The target is a LuxR C-terminal-related transcriptional regulator from Actinomycetes.

Target sequence: MLHRQTRPPESRSPLALLTNRQREVAVLVARGMTNRMIASHLGIAEWTVVNHLRQVMSRLDCPSRLHVALIVQRESGAETA

Starting minibinder sequence: SLIKEKKIKAIEQGYKDLMKTMDDYIAKHGDNGDIKAGKKLEKSRKAIVKKQNKLDDQMEKAEAEQ

Predicted complex (target, then binder):
């Protein structure tokens, strides 16, 4: 299964569109962390967090950080199942 | 409720407007990440960060309403 998985359109993970850093930010957003908390956690400027989140929202076509959190939580639930 | 939905849509428009502001800022001044900007640019970055934090707070409160 893992080595021969075709990519049906409906099961395609939107998180695959993100860079590693963008994905880290998206995951921390889903954990309920503020931009300041994320900045401290990753050792980067708050501006950098906000800019990563801008890119995340653009790539996921999300209208808000709440939608980013919902997508990540949905994908995390599917992964752990 | 229609009131909650209208509030959420207004906040979503605020995010969209802020994303455009950031796109314009980055097109003009570059995306330097953690590289220190000059004092004038740093103030502009802080203003943008504050605006997003306010939108995040507004969205959280709107979603918690009945």

Every structure and binding effect described here comes from computation, not from measurement.

Problem: Following Y25V+R45E, how does the binder compare with the starting design?

Solution: It is predicted to bind far worse. Val25 in helix 1 and Glu45 in helix 2 still touch the target's Trp47, and the binder's Leu41 joins them. In the loop between the helices, however, Asp31 loses its hydrogen bond to target Asn51, and Asp34 loses those to target Ala45 and Thr48. Changes around Trp47 may therefore spread to the loop. The starting design remains the template, the best design so far and the base for the next round.

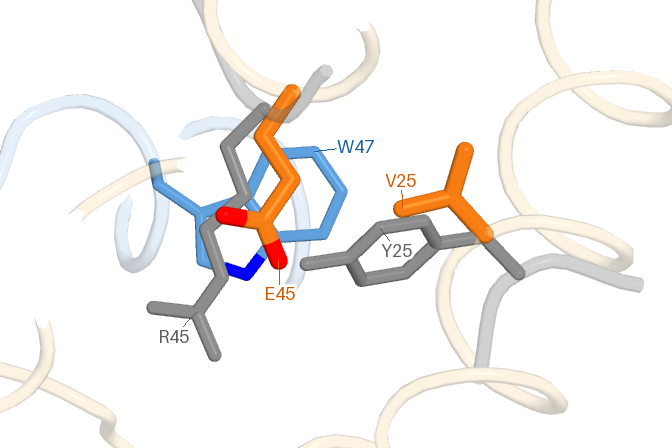
Y25V+R45E beside target Trp47, with old side chains in gray, new ones in orange and target residues in blue. In every panel, a dashed line is a polar contact in that particular model; the text follows the consensus of the predictions, so the two can differ.

Problem: What verdict would you give Y15W+D31L?

Solution: Very unfavourable; predicted binding drops sharply. In the template, Tyr15 of helix 1 rests against target Met57 and Ser64. Tryptophan needs more room there, and leucine cannot reproduce Asp31's hydrogen bond to target Asn51. The variant has no reliable modelled pose, so either explanation is tentative.

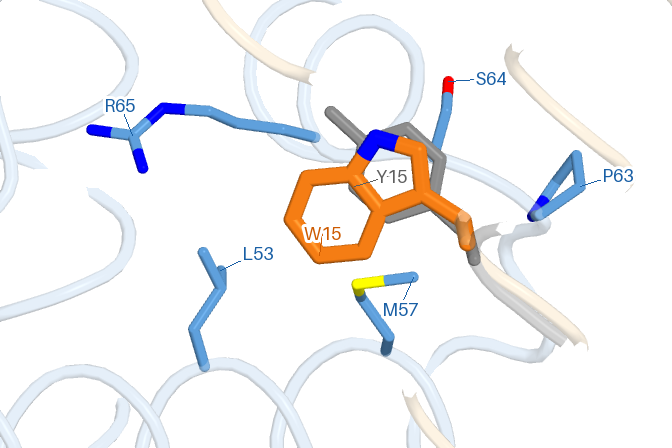
Y15W among target Leu53, Met57, Pro63, Ser64 and Arg65.

Problem: Might D31Q+R45I be expected to bind more poorly?

Solution: Yes, much poorer binding is expected. Ile45 keeps the contact with target Trp47, but Gln31 finds no stable partner, although glutamine can form hydrogen bonds. The binder's Met22 also leaves target Asn51, and its Asp34 releases the backbone of target Ala45. Aspartate's length or charge may matter at position 31.

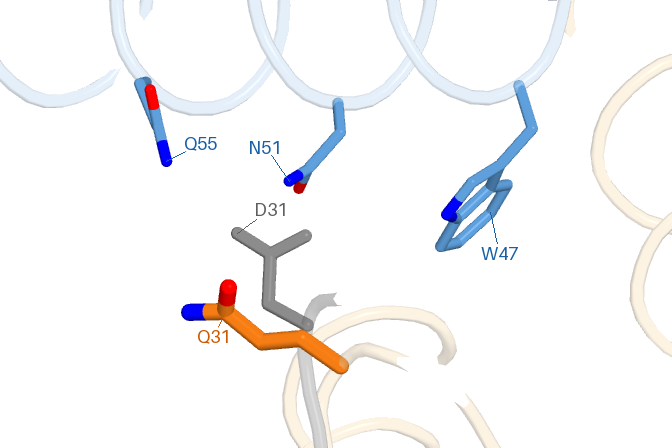
D31Q with target Trp47, Asn51 and Gln55.

Problem: Is E12Y+R45I likely to harm binding?

Solution: Yes, the predicted harm is large. The template's Glu12, in helix 1, lies against target Pro63, and its Arg45 against target Trp47. Both become more hydrophobic, and the variant cannot be placed with confidence. R45I recurs in a poor design, but it is never tested alone.

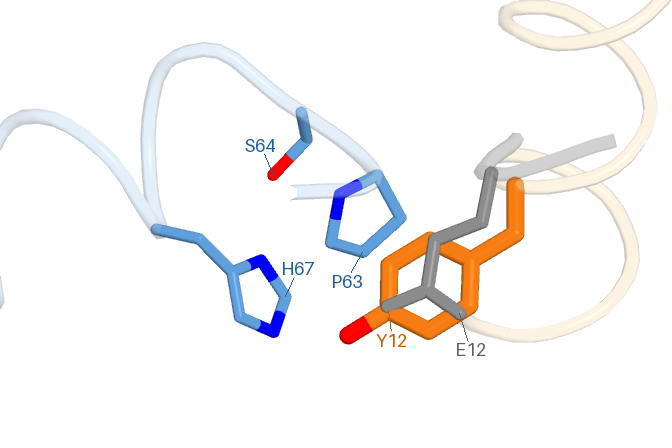
E12Y near target Pro63, Ser64 and His67.

Problem: Which tag fits Y15N+V49Y: better, worse or tie?

Solution: Worse, by a wide predicted margin. Asparagine removes the ring that meets target Met57 and Ser64. Tyrosine adds a ring in helix 2, where the compact Val49 fits against target Glu46, Trp47 and Val50. A gap at one site and crowding at the other are plausible, though there is no dependable pose to check.

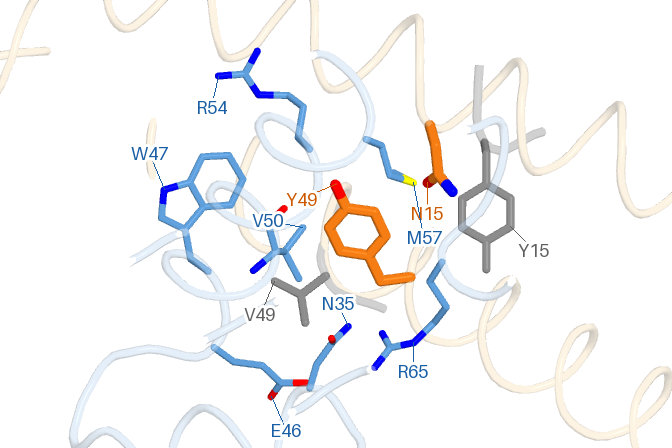
Y15N+V49Y laid onto the template's pose, with target residues including Glu46, Trp47, Val50 and Met57.

Problem: How does E12D+D56P compare with the template?

Solution: It is predicted to bind far worse, and its placement is uncertain. The template's Asp56 hydrogen-bonds to target Asn35 and forms a salt bridge with target Arg65. Proline's side chain can do neither, and it may also distort helix 2. Asp12, meanwhile, has less reach toward target Pro63.

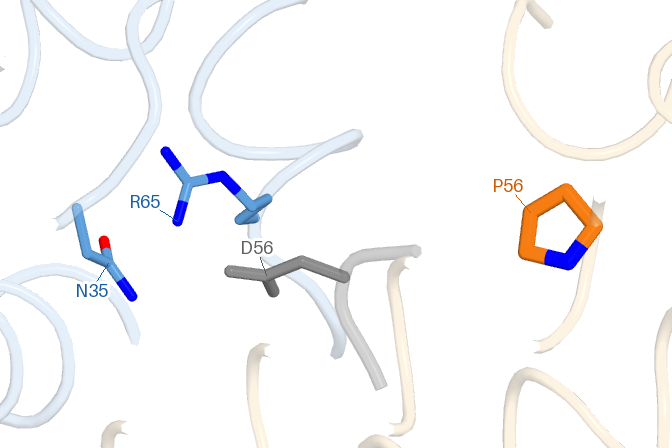
D56P overlaid on the template's pose beside target Asn35 and Arg65.

Problem: What is your verdict on V49F+D56A?

Solution: Unfavourable; computed binding falls steeply. Alanine suits a helix, but it still removes the negative charge facing target Arg65, while phenylalanine puts another large ring in Val49's place. Without a trustworthy pose, lost charge and added bulk both remain suspects.

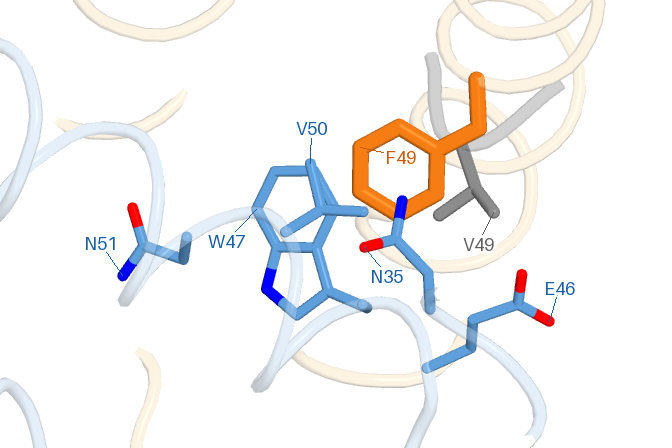
V49F laid onto the template's pose among target Asn35, Glu46, Trp47, Val50 and Asn51.

Problem: Might Y25F+D34V bind more poorly?

Solution: Yes, it is expected to be far weaker. Phe25 still meets target Trp47 without tyrosine's hydroxyl. The visible damage is in the loop: Asp34 touches target Ile44 and hydrogen-bonds to Thr48 and the Ala45 backbone, whereas Val34 makes no lasting contact. The binder's Asp31 also lets go of target Asn51, suggesting that Asp34 helps anchor the loop.

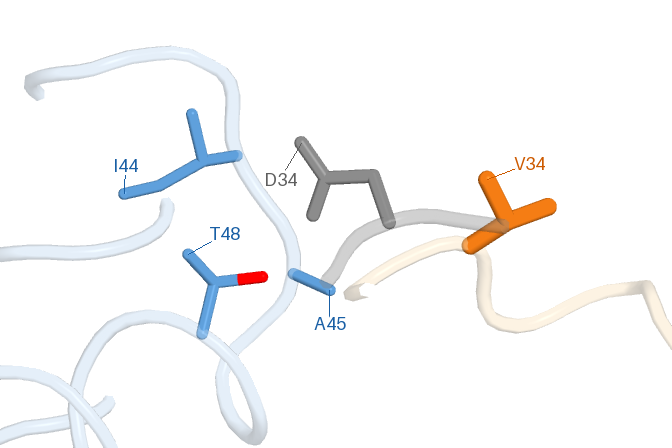
D34V with target Ile44, Ala45 and Thr48.

Problem: Is I26T+Q52I likely to be harmful?

Solution: Yes, weaker binding is predicted. In helix 1, the smaller, more polar Thr26 loses Ile26's contact with target Trp47. In helix 2, Ile52 keeps Gln52's contact with target Val50 but cannot hydrogen-bond to target Asn35. The binder's Asp34 also loses its bonds to target Ala45 and Thr48, so part of the cost may lie in the loop.

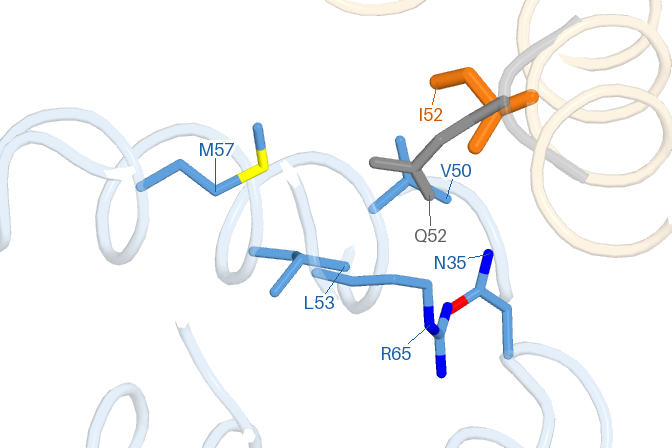
Q52I among target Asn35, Val50, Leu53, Met57 and Arg65.

Problem: Would you tag Y15S+Q52S better, worse or tie?

Solution: Worse, according to the prediction. Ser52 preserves glutamine's contacts with target Asn35 and Val50. Ser15 still reaches target Ser64 but not Met57, and the binder's Asp34 again loses its hydrogen bonds. Serine is probably too small to cover the hydrophobic surface that Tyr15 does.

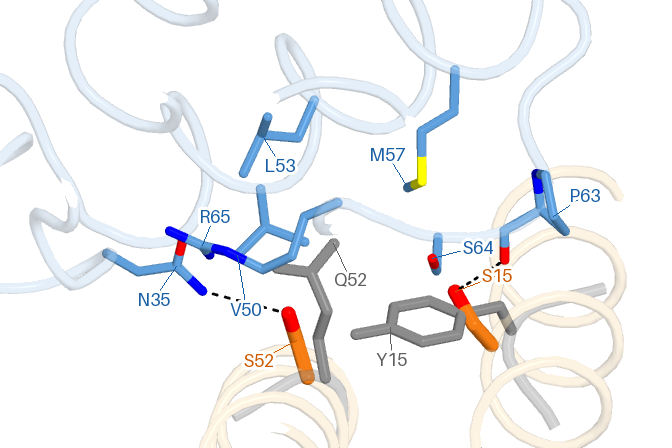
Y15S+Q52S with target residues including Asn35, Val50, Met57 and Ser64.

Problem: Following E12R+Q52T, how does the binder compare with the template?

Solution: It binds worse in the prediction. Arg12 stays against target Pro63 despite the charge reversal, and Thr52 keeps target Val50 while dropping the bond to Asn35. Elsewhere, the binder's Tyr15 leaves target Met57 and its Met59 leaves target Leu66, which suggests looser hydrophobic packing at this end of the interface.

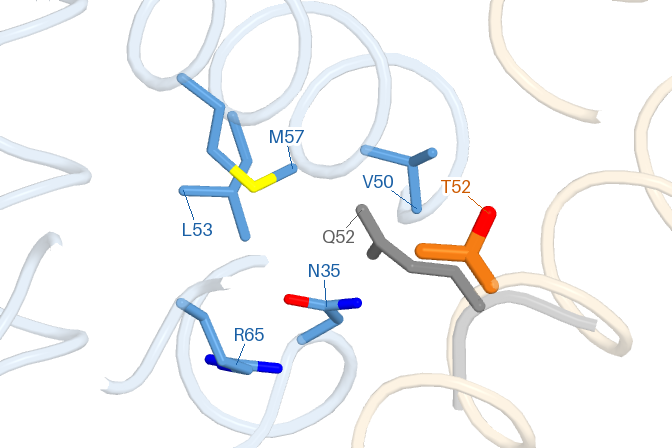
Q52T among target Asn35, Val50, Leu53, Met57 and Arg65.

Problem: What verdict would you give I26V+R45Q?

Solution: Favourable; predicted binding goes up. Val26 only grazes target Trp47, Asn51 and Arg54, while the neutral Gln45 maintains arginine's contact with Trp47. The binder's Asp34 trades its hydrogen bonds to target Ala45 and Thr48 for a salt bridge with target Arg21, a hydrogen bond to target His52 and packing against Thr48. The binder's Gln52 loses its bond to target Asn35.

The loop's new partners may explain the gain, and shedding a positive charge may help against an arginine-rich target, but neither mutation can be credited alone. This variant becomes the template.

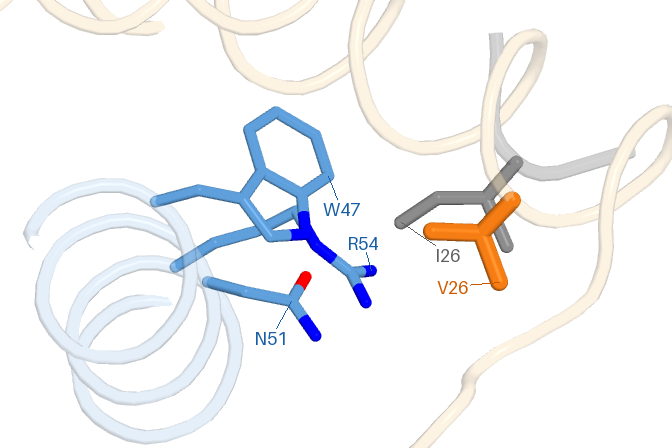
I26V with target Trp47, Asn51 and Arg54.

Problem: Might M22L+D34Y bind more poorly than this new template?

Solution: Yes, far poorer binding is expected. In helix 1, Leu22 retains methionine's contacts with target Trp47, Val50 and Arg54 but misses Asn51. Tyr34 leans on target Trp47, abandoning Arg21, Ile44, Thr48 and His52. Other loop contacts go too: binder Asp31 with target Gln55, and binder Ile35 with target Ala45. The binder's Gln52 regains its bond to target Asn35, apparently too little to compensate.

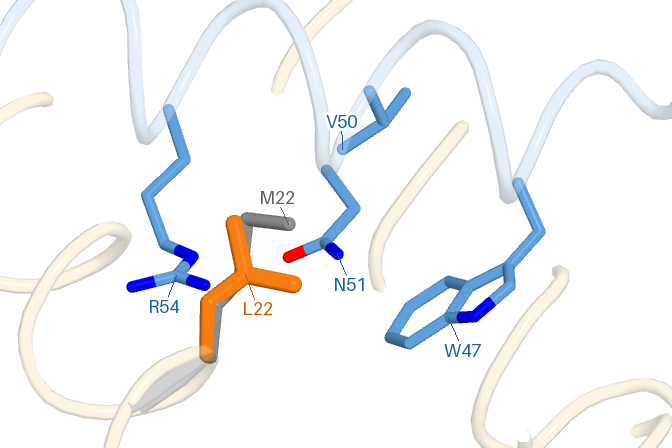
M22L among target Trp47, Val50, Asn51 and Arg54.

Problem: Is Y25N+D56Q likely to hurt binding?

Solution: Yes, severely, by the prediction. Asn25 lacks the ring that meets target Trp47. Gln56 could still form hydrogen bonds, but it has no charge for a salt bridge with target Arg65. These are inferences from the template, since the variant settles into no convincing pose.

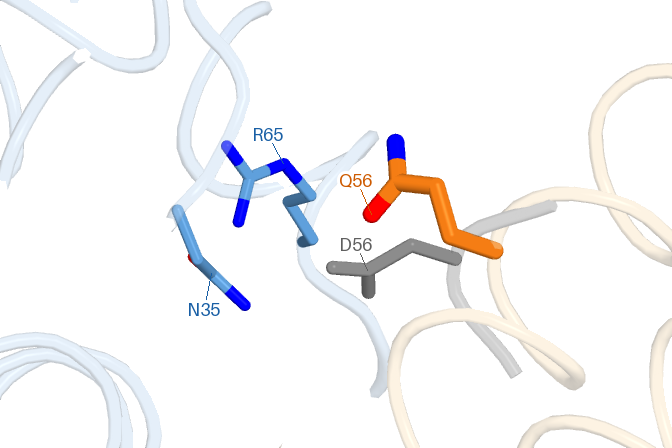
D56Q overlaid on the template's pose beside target Asn35 and Arg65.

Problem: Which tag fits M22Q+Q52W: better, worse or tie?

Solution: Better, in the prediction. Gln22 stays against target Trp47 and Arg54, gives up Val50 and now hydrogen-bonds to Asn51. Where Gln52 touches only target Val50, Trp52 spreads across Val50, Leu53, Arg54 and Met57. The binder's Asp31 loses its bond to target Gln55, and its Val49 parts from target Val50.

A broad ring plausibly covers this largely hydrophobic patch as isoleucine, serine and threonine cannot, though Gln22's new bond may also contribute. Both mutations join the template.

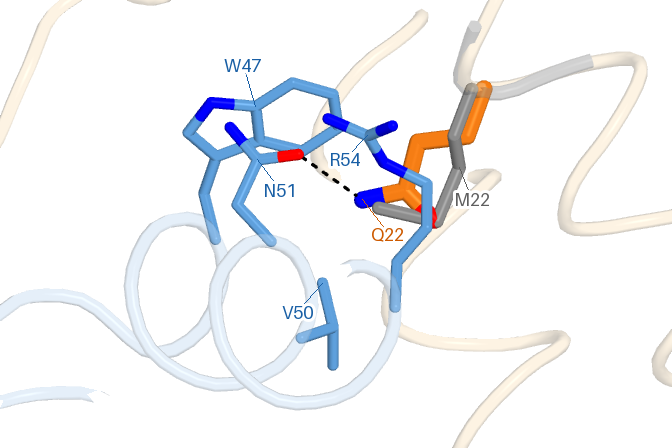
M22Q among target Trp47, Val50, Asn51 and Arg54.

Problem: How does M19Q+Q45N compare with the template?

Solution: It is predicted to bind far worse, so the template stands. Met19, in helix 1, lies across target Arg54, Met57 and Ser58, while the polar Gln19 keeps only Arg54. Asn45 still touches target Trp47, but the binder's Asp34 loses its salt bridge to target Arg21 and its packing against Ile44 and Thr48. Reduced hydrophobic cover and a loosened loop could both contribute.

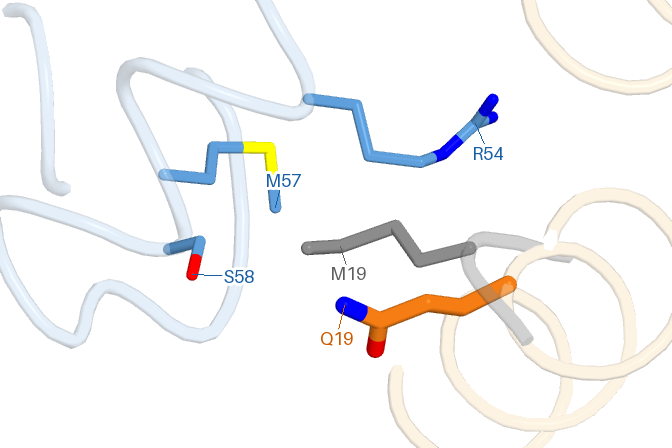
M19Q with target Arg54, Met57 and Ser58.

The best design overall carries M22Q+I26V+R45Q+Q52W. It is predicted to bind far better than the starting design, and its interface is modelled with confidence.

Final sequence: SLIKEKKIKAIEQGYKDLMKTQDDYVAKHGDNGDIKAGKKLEKSQKAIVKKWNKLDDQMEKAEAEQ

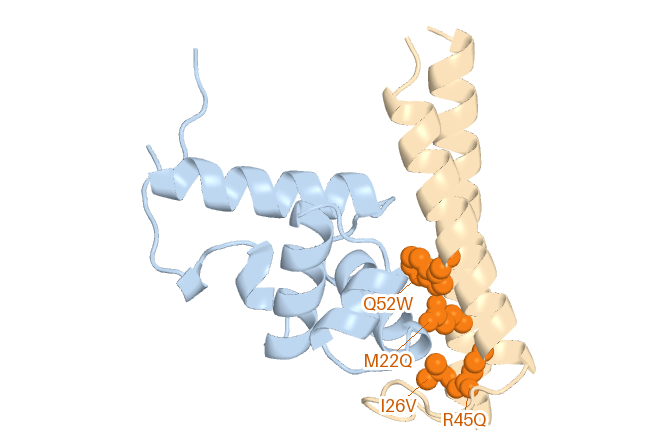
The final complex, with the target in pale blue, the binder in pale orange and the side chains of M22Q+I26V+R45Q+Q52W as orange spheres.

So what does this target want from a binder? The mutations all come in pairs, so preferences at single positions are inferences. The predictions favour large, mostly hydrophobic side chains around target Met57, supplied by the binder's Tyr15, Met19 and Trp52. They also favour surrounding target Trp47 with an aromatic Tyr25, a neutral Gln45 and the aliphatic Leu41, Ile48 and Val49, while a small valine suffices at position 26.

Around this packing, the favoured design matches polar groups. Its Asp23, Asp34 and Asp56 pair with target Arg54, Arg21 and Arg65, respectively. Its Gln22 hydrogen-bonds to target Asn51 and its Asn53 to target Asn35 and Glu46, while the loop's backbone bonds to target Gly43, Ala45 and Thr48.

The predictions argue against rings at binder position 49, small side chains at 15 or 52, a polar residue at 19, and replacing the aspartates at 31, 34 or 56. They also favour keeping the loop anchored, so check its contacts even when the mutation sits in a helix.